The starting design was a minibinder of two helices joined by a long loop, set against the ribonuclease VapC from Planctomycetota.

Target sequence: MAESNLILIDTCIWLPFFNRPHSDEKRHLDRLLDENRAAITGEVLYEILVGFRRNEQADWVASALFGVALIEPTWDEWRAGARLVRELRARGHSIPLTDVLLSAVALERGCAVYTIDPHFDLIPRLLKFHPE

Starting binder: SKEELEERYAELKRRDDVLFEIQYILIQAAGMEFISEEPPEDYNEEKNPPEVKAILAVEDALLPVMDEVHRQIVATRRALAA

The binder's first helix lay along the target's Pro21, Asp30 and Asp34. Its loop brought Phe34 and Ile35 against a hydrophobic patch around the target's Phe18 and Phe52. Its second helix crossed the target's Trp60, while binder Glu45, Glu59 and Asp60 gathered around the target's Arg54.

All structures and binding effects here came from computation, not from measurement. Each variant was built on and compared with the best design so far, called the reference.

## Positions 1, 36 and 59

Ser1Met/Ser36Thr/Glu59Leu left predicted affinity about the same, and the reference stayed. Binder position 1 had no steady contact either way, and Thr36 kept serine's backbone hydrogen bond to the target's Gly51. Leu59 gave up a salt bridge to the target's Arg54, which suggested that this bridge was dispensable.

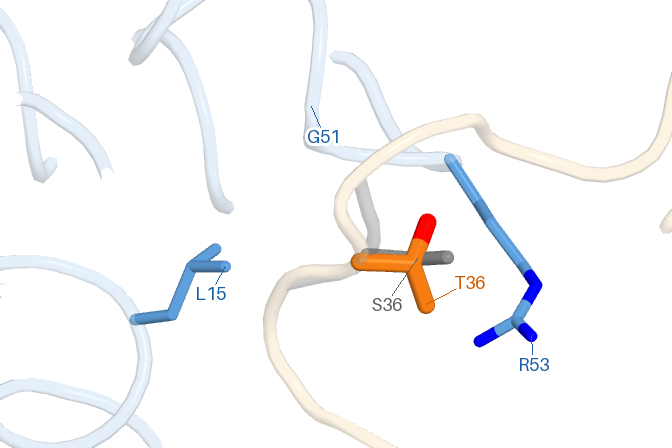
Ser36Thr near the target's Leu15, Gly51 and Arg53, with the old side chain gray, the new one orange and target residues blue. The close-ups each come from a single predicted structure, whose polar contacts are dashed; the description keeps to bonds found in a majority of the models.

## Positions 13, 17 and 20

Lys13Phe/Asp17Glu/Phe20Met underperformed badly in silico and was dropped. Binder Lys13 had formed salt bridges with the target's Asp30 and Asp34, which phenylalanine cannot do, and Phe20 had rested against the target's Phe18, Pro21 and Lys26. The variant could not be placed reliably, so its contacts were unknown.

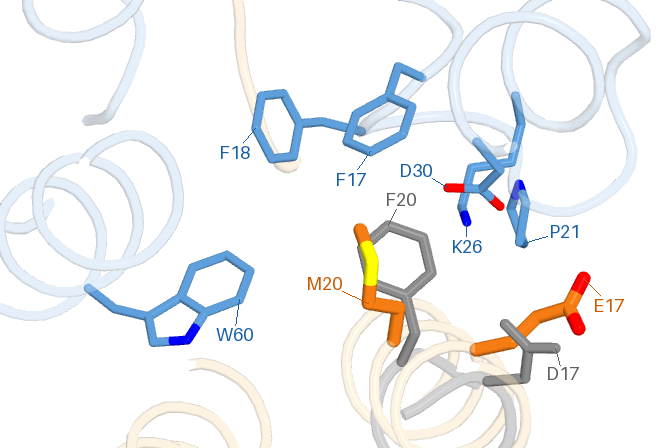
Phe20Met and Asp17Glu beside the target's Phe18, Pro21, Lys26 and Asp30.

## Position 45

With Glu45Lys, computed binding went down, so glutamate stayed. The binder traded a salt bridge to the target's Arg54 for one to neighboring Glu56. Although this relieved a like-charge pairing, a positive side chain was probably unwelcome so near the arginine.

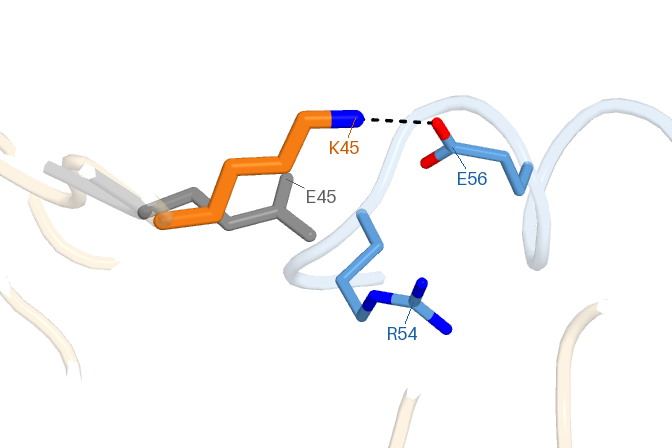
Glu45Lys with the target's Arg54 and Glu56.

## Positions 13, 36 and 37

The modelled interaction got far weaker with Lys13Glu/Ser36Ala/Glu37Thr, which was set aside. No dependable pose emerged. An acid facing the target's Asp30 and Asp34 was a plausible cause, but the loop substitutions, beside the target's Gly51 and Leu15, could also have contributed.

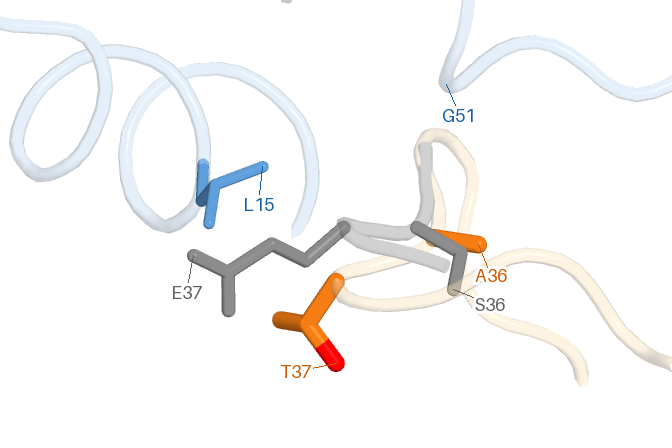
Ser36Ala and Glu37Thr near the target's Leu15 and Gly51.

## Positions 24, 37 and 78

Tyr24Leu/Glu37Asp/Arg78Glu made little difference to computed binding and was not kept. Binder Leu24 still met the target's Pro21 and also reached Asn19, while the shorter Asp37 stayed against the target's Leu15. Binder Arg78 had only grazed the target, so reversing its charge probably cost little.

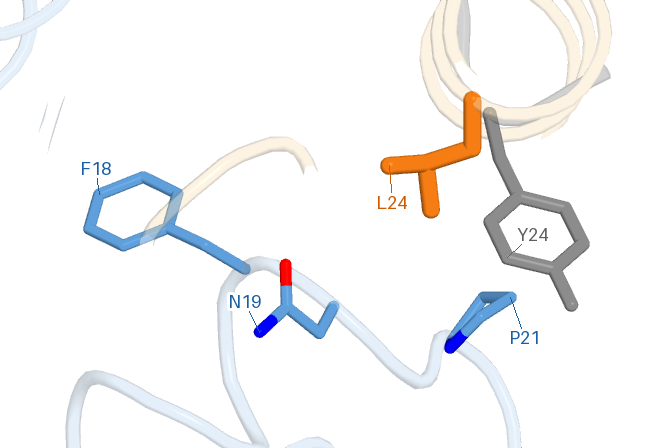
Tyr24Leu beside the target's Phe18, Asn19 and Pro21.

## Positions 20, 77 and 78

Predicted affinity was much lower for Phe20Leu/Arg77Glu/Arg78Gln, and the reference held. The substitutions removed the binder's ring beside the target's Phe18 and the arginine, Arg77, that had hydrogen-bonded to the backbone of the target's Leu33. Either loss might have mattered, but the pose was too uncertain to tell.

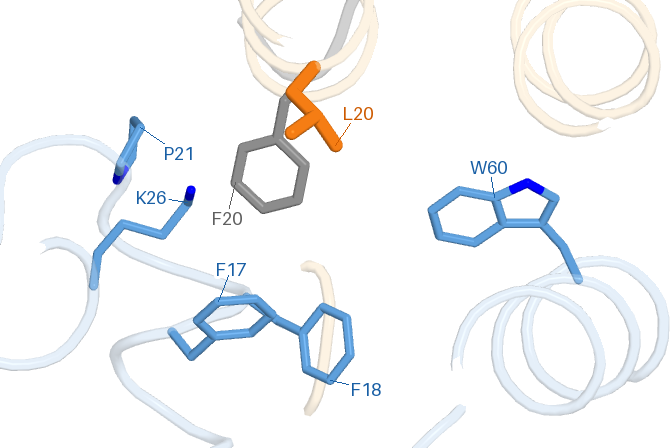
Phe20Leu among the target's Phe18, Pro21 and Lys26.

## Positions 34, 45 and 60

Phe34Ile/Glu45Pro/Asp60Asn performed about like the reference in silico and did not replace it. Binder Ile34 kept hold of the target's Phe18 and Phe52 but no longer reached Gln57 or Trp60. Pro45 lost contact, and Asn60 offered the target's Arg54 a hydrogen bond instead of a salt bridge. Neutral residues seemed tolerable here, perhaps because repulsion from the target's Glu56 also vanished.

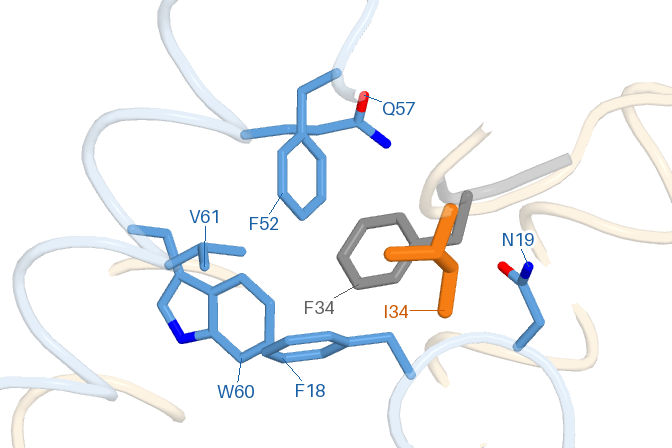
Phe34Ile with the target's Phe18, Phe52, Gln57 and Trp60.

## Positions 35, 66 and 74

Computed binding went up with Ile35Gly/Met66Arg/Val74Ala, which became the reference. Binder Gly35 surrendered isoleucine's hydrophobic contacts, including the target's Leu15, Phe18 and Phe52, yet kept its backbone hydrogen bond to Asn19. Ala74 lost touch with the target's Gly67.

Arg66 lay against the target's Trp60, as methionine had. Arginine can form a cation–π interaction with an aromatic ring, and glycine may have let the loop settle differently, but neither effect was isolated.

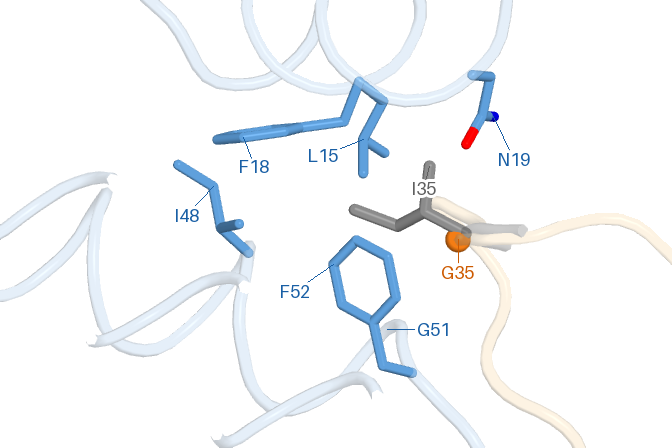
Ile35Gly near the target's Leu15, Phe18, Asn19 and Phe52.

## Positions 20, 27 and 71

Phe20His/Ile27Met/Arg71Lys was expected to enhance affinity and was carried forward. Binder His20 kept a ring against the target's Pro21 and Lys26 and added a hydrogen bond to the backbone of Phe18, something phenylalanine's side chain cannot offer. Binder Glu33 also gained a hydrogen bond to the target's Asn19. Met27 and Lys71 only skimmed the surface, making histidine the likeliest contributor, though it was never tested alone.

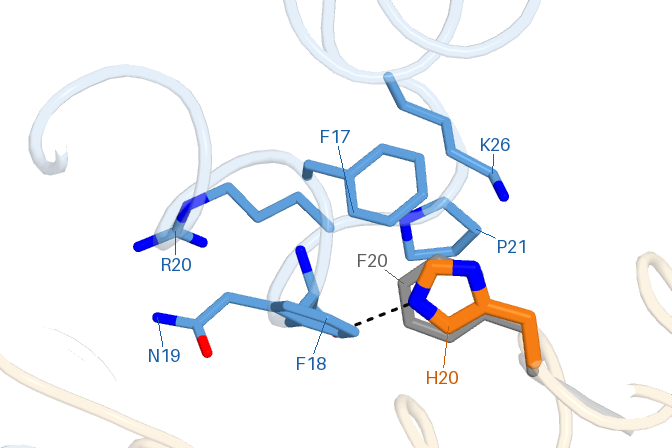
Phe20His beside the target's Phe18, Pro21 and Lys26.

## Positions 32, 43 and 59

Met32Phe/Tyr43Arg/Glu59Arg sent computed binding sharply down and was discarded. The complex could not be modelled with confidence. Binder Met32 and Tyr43 had leaned on the target's Arg53, and Glu59 had paired with Arg54, so the new arginines may have been repelled by this positive patch.

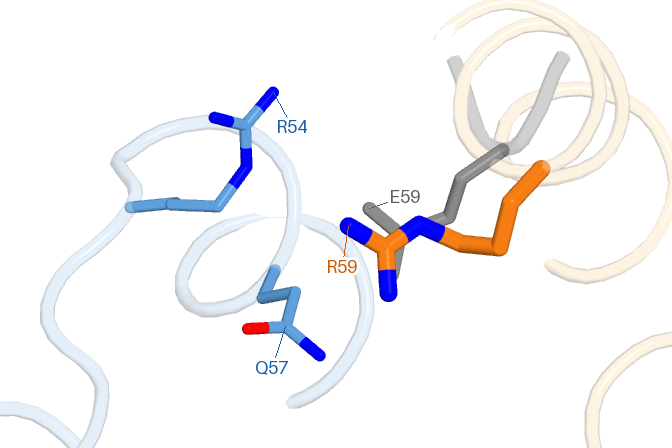
Glu59Arg near the target's Arg54 and Gln57.

## Position 66

Arg66Tyr underperformed in silico, and arginine remained. The tyrosine still touched the target's Trp60, but the pose shifted and binder Glu33 lost its bonds to the target's Asn19 and Arg20. Contact with the tryptophan was apparently not enough.

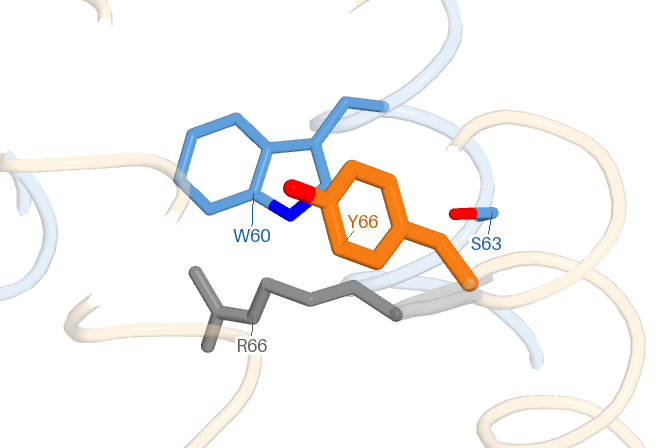
Arg66Tyr with the target's Trp60 and Ser63.

## Positions 20, 56 and 77

His20Trp/Leu56Trp/Arg77Ile was expected to reduce affinity greatly and went no further. Binder Trp20 lost histidine's hydrogen bond and reached toward the target's Trp60, Val61 and Ala64. Trp56 stayed against the target's Arg54, while Ile77 made no steady contact. The binder moved, and its Lys13 let go of the target's Asp30, possibly to accommodate the bulkier rings.

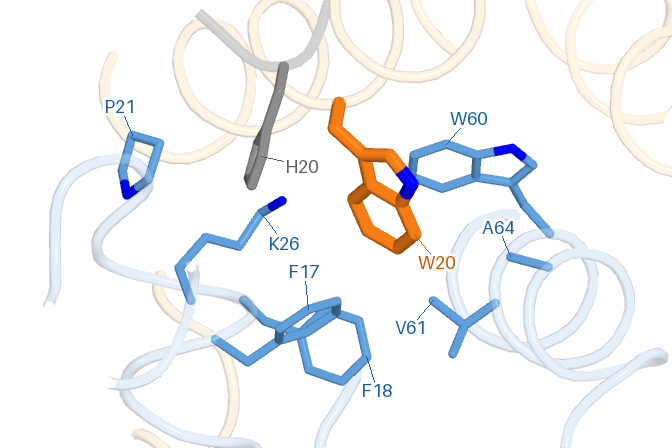
His20Trp among the target's Phe18, Trp60, Val61 and Ala64.

## Position 56

Leu56Met alone gave a much weaker modelled interaction, so leucine was retained. Methionine touched the target's Arg54 just as leucine had, leaving the size of the drop unexplained locally. Farther off, binder Glu33 lost its bonds to the target's Asn19 and Arg20, hinting that leucine's shape helped seat the binder.

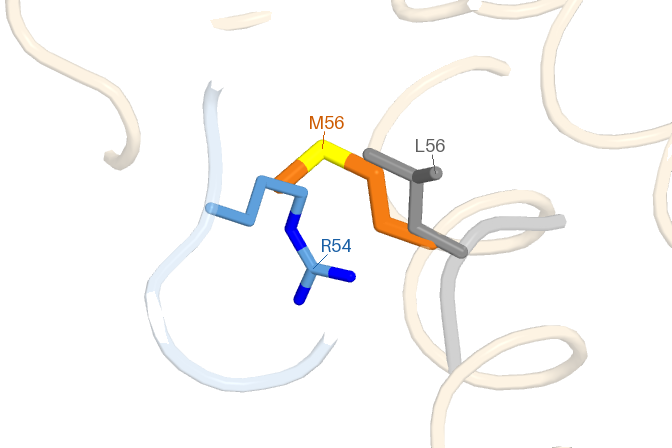
Leu56Met beside the target's Arg54.

## Position 66 again

Predicted affinity was lower with Arg66Ile, and the reference was unchanged. Isoleucine met the target's Trp60, but the pose shifted, and binder His20 moved its hydrogen bond from the backbone of the target's Phe18 to that of Phe17. Together with the tyrosine result, this suggested that arginine's charge or reach mattered.

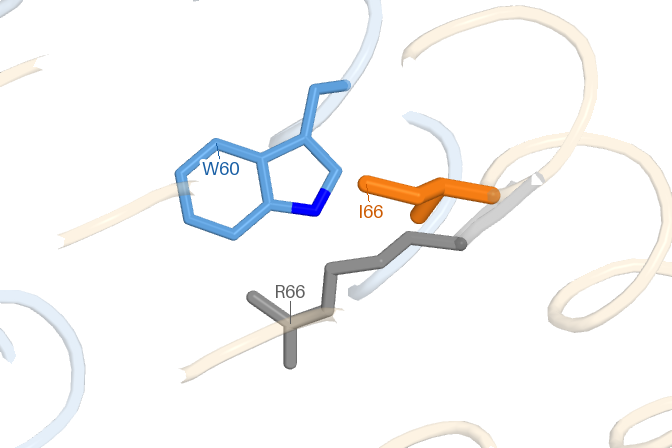
Arg66Ile with the target's Trp60.

## Position 68

Glu68Ala outperformed the reference in silico and took its place. Neither side chain made steady contact with the target. Nearby, binder His70 left the target's Trp60 and gained a hydrogen bond to the backbone of Ala64. Alanine favors helices and may have subtly adjusted this one, but the contacts gave no direct explanation.

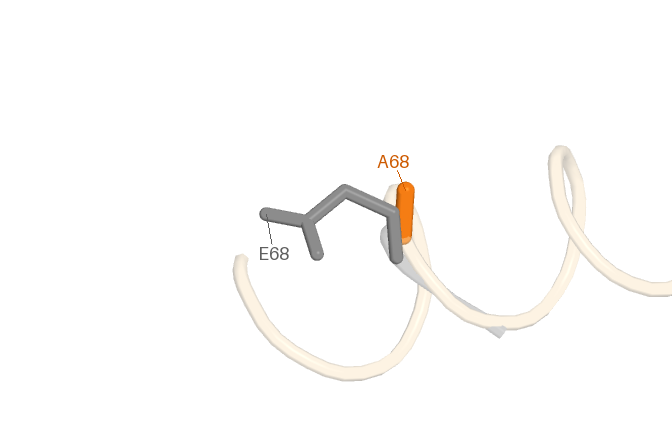
Glu68Ala, with no target residue close enough to be drawn.

## Position 21

The modelled interaction weakened with Glu21Arg, which was not adopted. Arginine preserved glutamate's contacts with the target's Pro21 and His22, including the hydrogen bond, although binder His70 lost its hold on the target's Ala64. The local contacts did not explain the decline; positive charge may have been unfavorable near the target's Arg20 and Lys26.

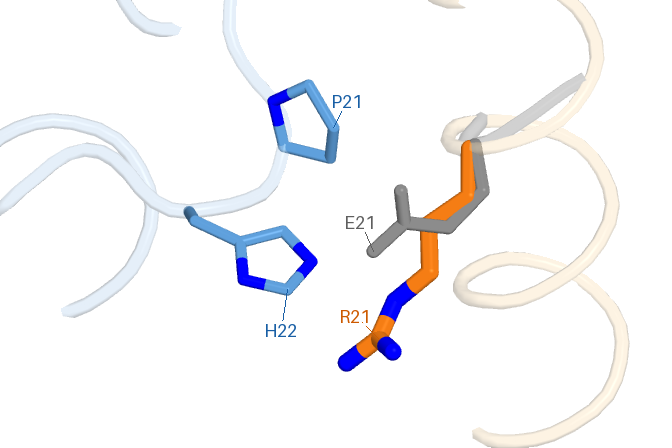
Glu21Arg beside the target's Pro21 and His22.

## Positions 33, 59 and 67

Computed binding fell steeply with Glu33Ser/Glu59His/Asp67His, leaving the reference in place. Binder Ser33 lost the bonds to the target's Asn19 and Arg20, His59 lost the salt bridge to Arg54, and His67 touched the target's Ser63 without aspartate's hydrogen bond. Since an earlier variant had tolerated leucine at position 59, that salt bridge alone was unlikely to account for the drop.

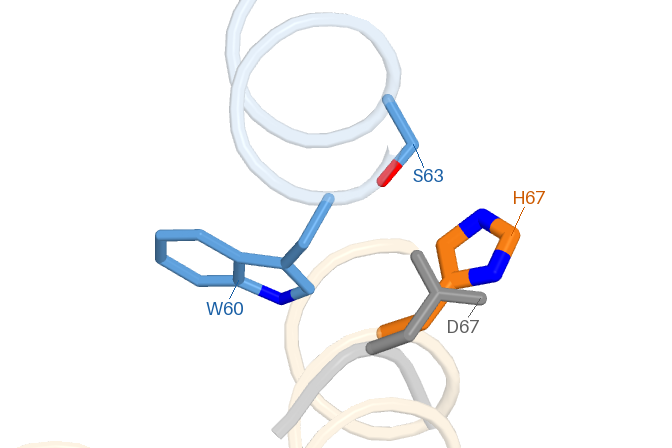
Asp67His near the target's Trp60 and Ser63.

## What this target wants

The best design overall carried Phe20His/Ile27Met/Ile35Gly/Met66Arg/Glu68Ala/Arg71Lys/Val74Ala. Its predicted binding was far stronger than the starting design's, with a confidently modelled interface.

Final binder: SKEELEERYAELKRRDDVLHEIQYILMQAAGMEFGSEEPPEDYNEEKNPPEVKAILAVEDALLPVRDAVHKQIAATRRALAA

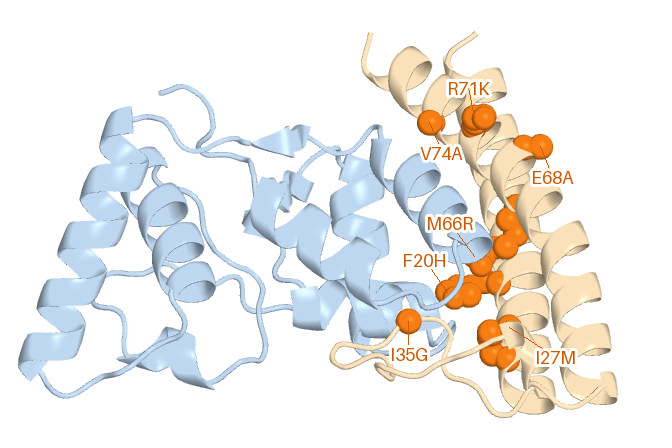
The final complex, with the target pale blue, the binder pale orange and side chains that differ from the start as orange spheres.

On the binder's first helix, the predictions favored Lys13 facing the target's Asp30 and Asp34, a small hydrogen-bonding ring at position 20, and glutamate over arginine at 21. In the loop, they favored Glu33 beside the target's Asn19 and Arg20, a hydrophobic residue at 34, and backbone hydrogen bonds from positions 35 and 36, with glycine sufficient at 35.

On the second helix, they favored Leu56 against the target's Arg54, Arg66 and Asp67 by its Trp60, alanine at 68, and Arg77 reaching the backbone of its Leu33. The evidence was clearest for binder positions 21, 45, 56, 66 and 68, which were changed singly.

The predictions argued against positive charge near the target's Arg53 and Arg54, though individual acids there could be neutralized. They also disfavored substitutions that kept a local contact while disturbing the hydrogen bonds and salt bridges around the target's Phe18, Asn19 and Arg20.